# Fitting a Nanobody to a Bacterial RNase

The surface this nanobody covers, on an RNase from the Terrabacteria group, combines a helical patch of hydrophobic side chains with neighbouring strands and several acidic residues. Every structure here, like every gain or loss in binding, is a computational estimate rather than a measurement.

Target: MEKDLKFQNITHKKMDFDQVFDHILTFMKKDPLGNYRLMLGTDSQIHPSHTIFITGIVIQRVGKGAWACFCKKLISRKMTTLHERISYETSLTEHIASLFTEDKKNEMIDIILPHIYKGATFTMEGHIDIGSGERNRTRLYVNEMVARIESLGIEPKIKPDSIAASSYANKYTK

Starting nanobody: DVQLVESGGGLVQPGGSLRLSCAASESISSFFYVAWYRQGPGEQRELVAVIFSNGRTTYADSVKGRFTISRDNAKNMVYLLMSNLRPEDTAVYYCNRGFFGPWGQGTQVTVSS

Co-folded model of the target and the binder:
């Protein structure tokens, strides 16, 4: 896995992860009493000769906007098997989650800690682009992906509660 | 959704100790933090203690040095060890994972003089 991932949104066309994390901290510091959701997720776009995976990072202040970015991964083949595709999506989300190291988690805790007794909240979520209302064959894939996200120490979300990464790229970060 | 169930409350003399338990139906390590709250008669619910996923803890000033929050990920349990209890600690105690999610029934702690 390439260690020099590049992230983008409409305002910043090329960021490394340290820059992304600084934006997240800045967003949280503007209103430390906020209710925050840090959402990670990957979805895919299948094309005739390749598959594009989009991994999004969103920090939302509930009821008060969001900051978001994304990165892309191109696979030089048409990935048609659902299980392979969703498993790969989950592996990309796992990789992005791993960039939130213990030190980075402590920095986020340090922002909310002085305000947690006044109502500040924070959740870290992994969003999976598939739902429990799917056919029987895909229901097993949902359970597998949920278990993988839980093992990272982040809260899994599935459809309809999950948000597709490409939606965030278009809506908040363009 | 995750169910968090409180237990371990009871009647205790001032200066005594009690350990509350918070049982989870699935992995507690997926939550960024778990917290204990309490609500006394006619009072608003207040945050008492927090344990973060990385093991860091914090306490309300009224309980610092007397209460200890801890967790056992393998058992999906969060604990609140309460020592040197005072009558003002009398309350229904709840555990939850921040702002969201339903409240359980709680567990009553009564410290009688």
């Amino acid at each position: 896995m390439e260690k020099d991932l590049k992230f983008q949104n409409i305002t910043h066309k090329k960021m490394d992860f340290d820059q992304v994390f600084d934006h997240i901290l800045t967003f949280m510091k503007k209103d430390p009493l906020g209710n925050y959701r840090l959402m990670l997720g990957t979805d895919s776009q299948i094309h005739p000769s390749h598959t594009i995976f989009i991994t999004g990072i969103v920090i939302q202040r509930v009821g008060k906007g969001a900051w978001a970015c994304f990165c892309k991964k191109l696979i030089s083949r048409k990935m048609t098997t659902l299980h392979e595709r969703i498993s790969y999506e989950t592996s990309l989300t796992e990789h992005i989650a791993s960039l939130f190291t213990e030190d980075k988690k402590n920095e986020m805790i340090d922002i909310i800690l002085p305000h947690i007794y006044k109502g500040a909240t924070f959740t870290m979520e992994g969003h999976i682009d598939i739902g429990s209302g799917e056919r029987n064959r895909t229901r097993l894939y949902v359970n597998e992906m949920v278990a993988r996200i839980e093992s990272l120490g982040i809260e899994p979300k599935i459809k309809p509660d999950s948000i597709a990464a490409s939606s965030y790229a278009n809506k908040y970060t363009k | 959704d995750v169910q968090l169930v409180e237990s371990g409350g009871g009647l205790v003399q001032p200066g005594g100790s009690l350990r509350l338990s918070c049982a989870a139906s699935e992995s507690i390590s997926s939550f960024f933090y778990v917290a204990w709250y309490r609500q006394g008669p006619g009072e608003q619910r207040e945050l008492v203690a927090v344990i973060f996923s990385n093991g860091r803890t914090t306490y309300a000033d009224s309980v610092k040095g007397r209460f200890t929050i801890s967790r056992d990920n393998a058992k999906n349990m969060v604990y609140l060890l309460m020592s040197n209890l005072r009558p003002e600690d009398t309350a229904v105690y709840y555990c939850n994972r921040g702002f969201f999610g339903p409240w359980g029934q709680g567990t009553q702690v009564t410290v009688s003089s």

Numbering runs sequentially along each chain, without an antibody scheme. Each variant is built on and compared with the reference, the best design so far.

## CDR1 and CDR2

What does R56->P do in CDR2?

Prediction: Binding is expected to be much weaker. R56 hydrogen-bonds to target N106, rests against I109 and forms a salt bridge with D110. Proline cannot supply those polar interactions and restricts the backbone, which may explain why no reliable complex emerges.

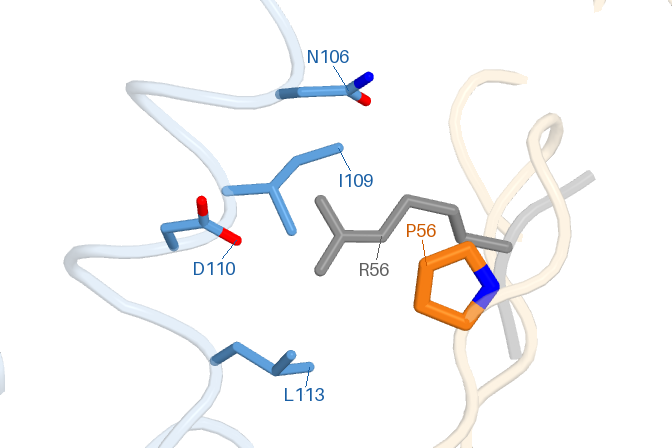
R56->P, with the old side chain gray, the new one orange, and target N106, I109, D110 and L113 blue. Throughout, dashed lines are the polar contacts of just the one model drawn; the text goes by what most predictions agree on, which may be fewer bonds.

How does F32->D + V50->I, spanning both loops, fare?

Prediction: It underperforms badly in silico, with no dependable binding mode. In the reference, F32 contacts target I109 and F122, while V50 meets target I116. Placing a charge among hydrophobic residues is probably costly, though either substitution could contribute.

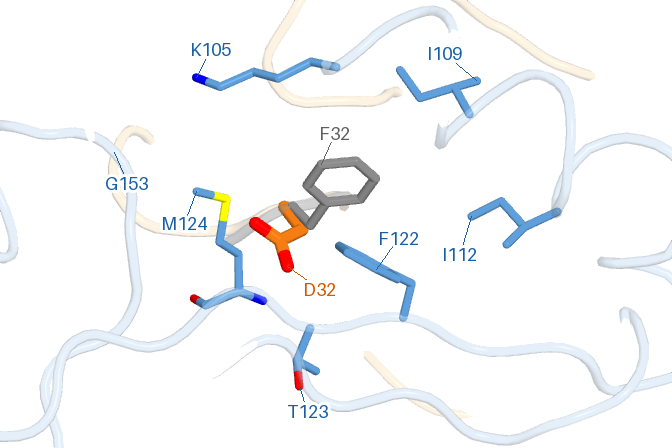
F32->D overlaid on the reference pose, near target I109 and F122.

What about F52->M in CDR2?

Prediction: This is predicted to be strongly deleterious. F52 lies against target I109, I112 and L113. Flexible methionine may fill that patch less well than a flat ring, but its placement is uncertain.

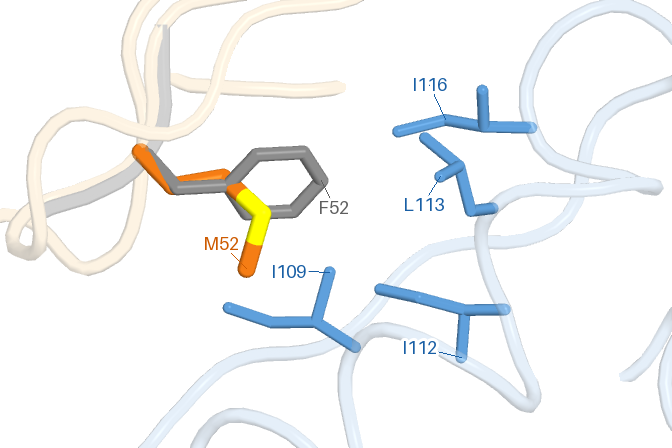
F52->M overlaid on the reference pose, near target I109, I112 and L113.

What follows from F32->Y in CDR1?

Prediction: Modelled binding is far weaker, and no convincing arrangement appears. Tyrosine adds only a hydroxyl, suggesting that the site by target I109 and F122 tolerates little extra size or polarity.

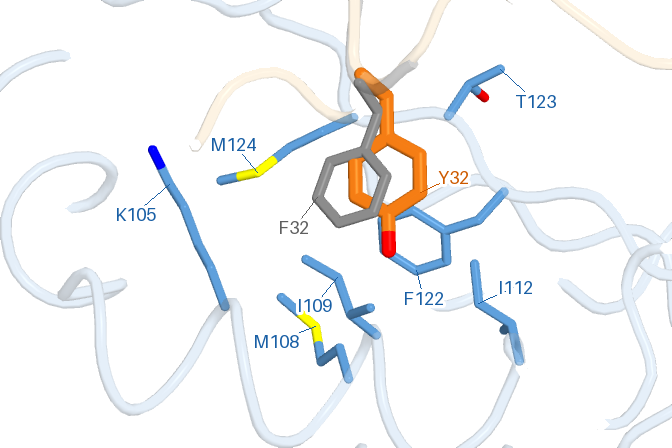
F32->Y overlaid on the reference pose, near target M108, I109 and F122.

And S29->N + F32->N, both in CDR1?

Prediction: The pair is predicted to diminish binding sharply, leaving the docking uncertain. S29 only grazes target E150 and G153, so losing the F32 ring is the likelier cause, although the two are not separated.

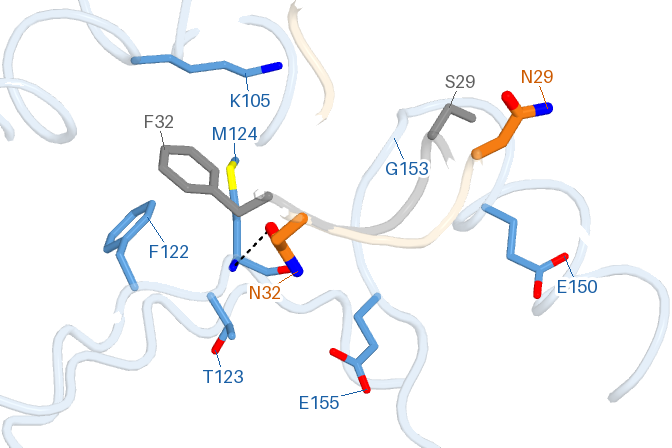
S29->N + F32->N, with target F122, E150 and G153.

How does S30->H + F52->Y compare?

Prediction: It greatly underperforms in silico. S30, in CDR1, touches target E150 and shares a backbone hydrogen bond with E155. Histidine might disturb that pairing, or the tyrosine hydroxyl might suit the hydrophobic helix poorly; there is no trustworthy structure to decide.

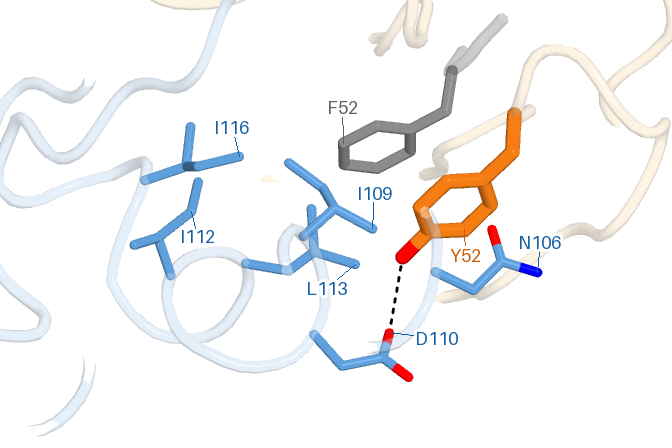
F52->Y, with target I109, I112, L113 and I116.

## CDR3 alongside the other loops

What happens with N54->R + F99->T, in CDR2 and CDR3?

Prediction: Computed binding is weaker. Position 54 trades a hydrogen bond to target N106 for packing and a salt bridge with E102. T99, like F99, only brushes the target, while binder G98 gains a backbone hydrogen bond to target T121. These contacts do not readily explain the decline.

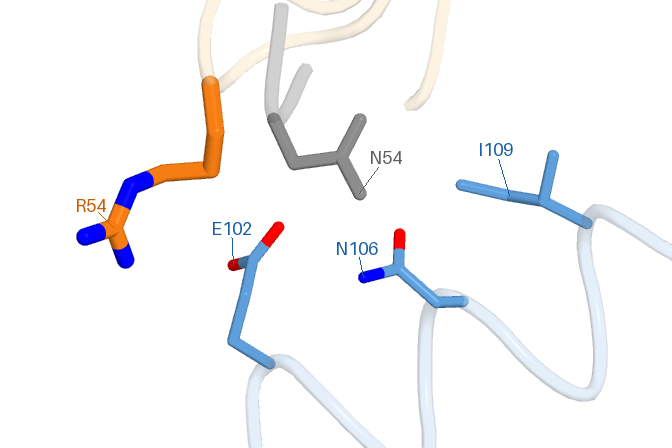
N54->R, with target E102, N106 and I109.

What does N54->S do alone?

Prediction: It is predicted to be highly deleterious, and the complex cannot be placed reliably. Serine may be too short to reach target N106. Both replacements so far are consistent with that hydrogen bond mattering.

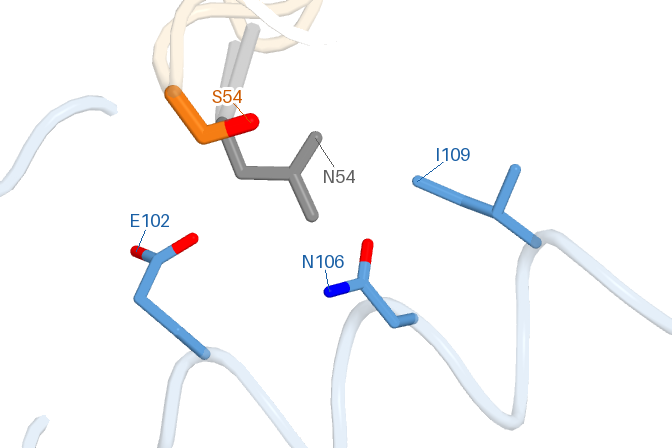
N54->S, with target E102, N106 and I109.

Where does F32->W + F100->N, in CDR1 and CDR3, lead?

Prediction: Expected binding is much weaker. W32 keeps target I109 and F122 and adds K105 and M108, but binder Y33 and V50 both lose target I116. N100 gives up light contacts with target V62 and T121. The larger ring may displace its neighbours, so local gains can carry costs elsewhere.

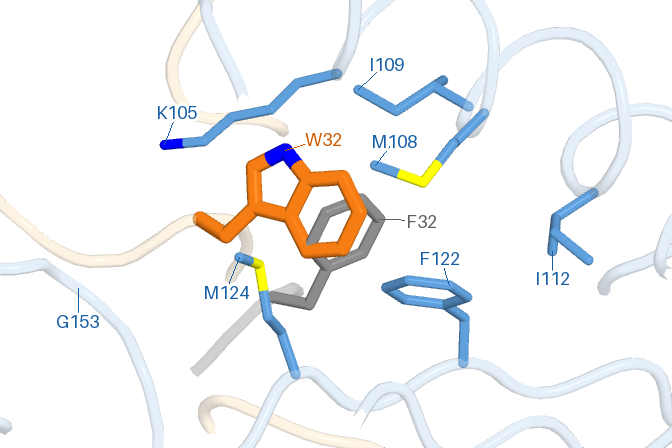
F32->W, with target K105, M108, I109 and F122.

What of N54->D + T58->N in CDR2?

Prediction: Together they are predicted to diminish binding greatly, with no credible docked structure. T58 normally sits against target L113 and Y117, and asparagine lacks its methyl group. D54 might also be repelled by nearby target E102.

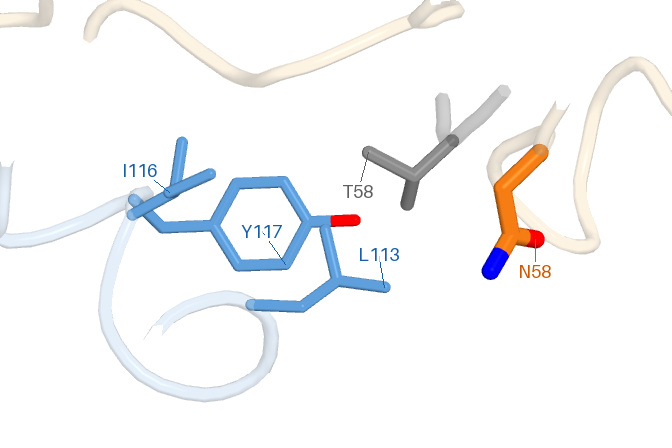
T58->N, with target L113, I116 and Y117.

How does CDR3 respond to F99->Y + F100->Y?

Prediction: The variant outperforms in silico and becomes the reference. Y99 still skims target T121, Y100 has no stable partner, and binder T58 loses its contacts with target Y117. Hydroxyls may suit an exposed rim, but the contacts do not account for the gain.

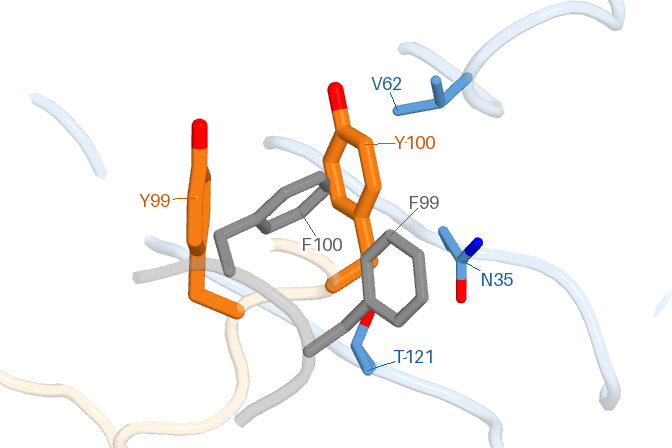
F99->Y + F100->Y, with target N35, V62 and T121.

From this reference, what does F52->L + Y100->F do?

Prediction: Modelled binding is far weaker, and the pose is unresolved. Leucine removes the ring lying on target I109 and L113, while F100 reverses a substitution that has no persistent contact. This fits a preference for phenylalanine at 52, without isolating it.

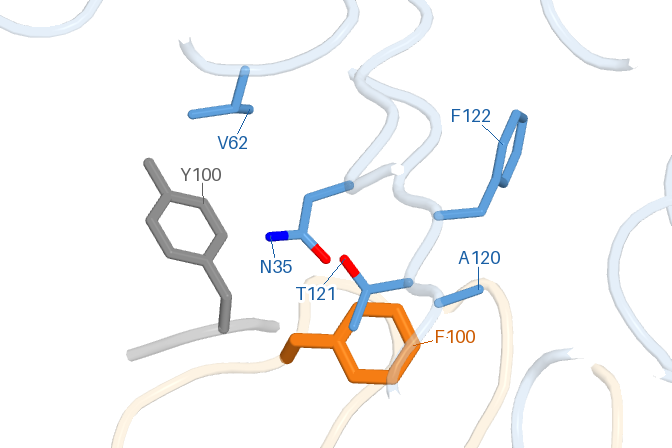
Y100->F overlaid on the reference pose, near target N35, V62 and T121.

## The helical patch and adjoining strands

What comes of S30->V + F52->M?

Prediction: The combination is predicted to be deleterious. V30 touches target E150, G153 and I154 but loses the backbone bond to E155. M52 retains target I109 and L113, while binder R56 lets go of target N106 and I109. Methionine can therefore reach the patch here, and the cost may lie in the lost hydrogen bonds.

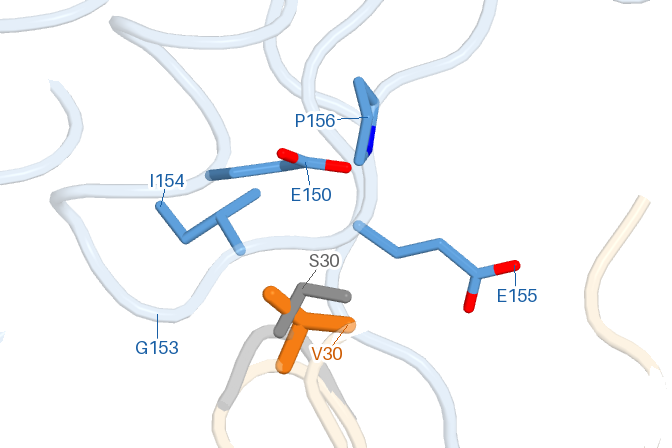
S30->V, with target E150, G153, I154 and E155.

What is the effect of Y59->H, at the end of CDR2?

Prediction: It is predicted to boost binding and is carried forward. Y59 has no lasting contact in the reference, whereas H59 makes a backbone hydrogen bond to target Y117. Neighbouring binder T58 also regains packing and hydrogen bonding with Y117. Histidine may act indirectly, by settling this stretch against the target.

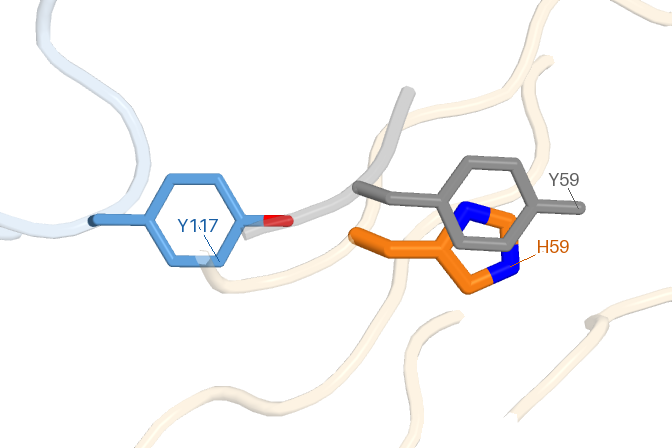
Y59->H, with target Y117.

And Y33->M in CDR1?

Prediction: Computed binding is stronger, so M33 joins the reference. Y33 contacts target I116 and F122; methionine keeps I116 and exchanges F122 for T121. A flexible hydrophobic chain may fit better between helix and strand.

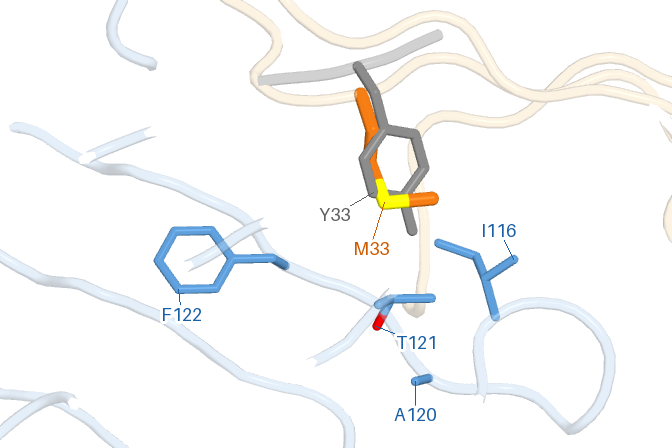
Y33->M, with target I116, T121 and F122.

How does G98->D in CDR3 fare?

Prediction: It underperforms in silico. Aspartate presses on target T121, which glycine hardly reaches, but binder Y100 loses the hydrogen bond and packing it now has with target R37. Glycine's flexibility may help position the loop.

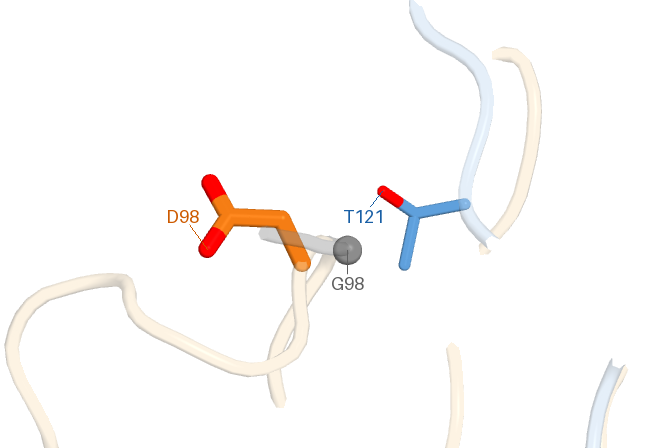
G98->D, with target T121.

What does F31->Y + F32->L do in CDR1?

Prediction: The pair is predicted to be strongly deleterious. Position 31 loses target E155 and merely grazes G153. Of the four target residues F32 now meets, K105, I109, F122 and T123, leucine keeps only F122. Binder S30 loses target I154 and its backbone bond to E155, and binder M33 loses target T121, suggesting that the whole loop loosens.

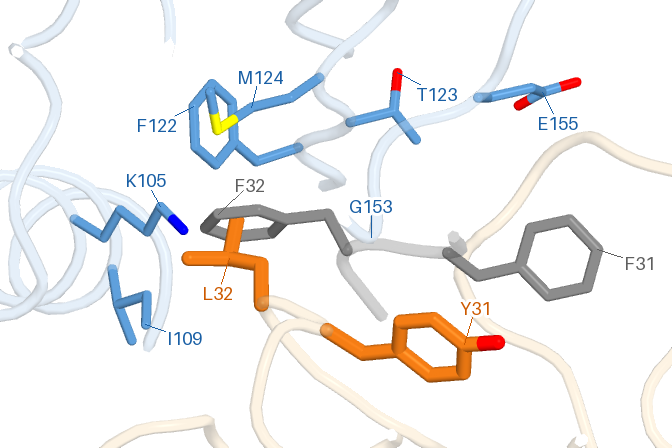
F31->Y + F32->L, with target I109, F122, G153 and E155.

## The whole interface

The best design carries Y33->M + Y59->H + F99->Y + F100->Y. Its interface is confidently modelled, and its predicted binding is far stronger than that of the starting nanobody.

Final nanobody: DVQLVESGGGLVQPGGSLRLSCAASESISSFFMVAWYRQGPGEQRELVAVIFSNGRTTHADSVKGRFTISRDNAKNMVYLLMSNLRPEDTAVYYCNRGYYGPWGQGTQVTVSS

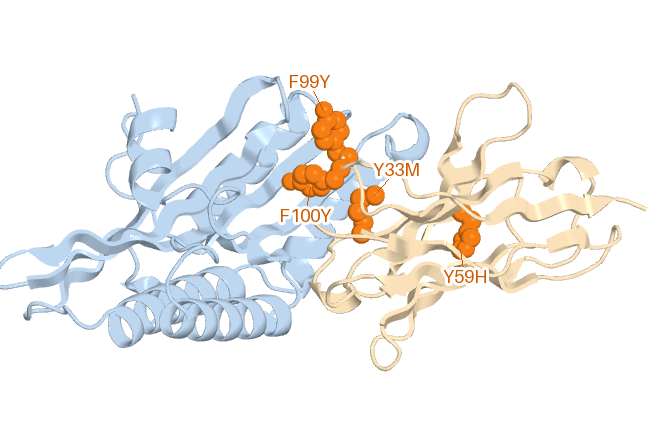
The final complex, with the target pale blue, the binder pale orange and the substituted side chains as orange spheres.

The predictions favor a hydrophobic core, with binder F32 against target I109 and F122, F52 against target I109, L113 and I116, and flexible M33 beside target I116. Around it, they favor well-placed polar contacts: binder N54 and R56 with target N106, R56 with target D110, small S30 with the backbone of target E155, and T58 and H59 with target Y117. In CDR3, they favor glycine at 98 followed by paired tyrosines, which in the final model reach target N35, V62, R37 and E125.

They argue against proline at binder position 56 and against replacing F32, F52 or N54. Even conservative changes there underperform in silico, though many come paired with another substitution. New contacts also appear to be a poor trade when they displace established packing or hydrogen bonds.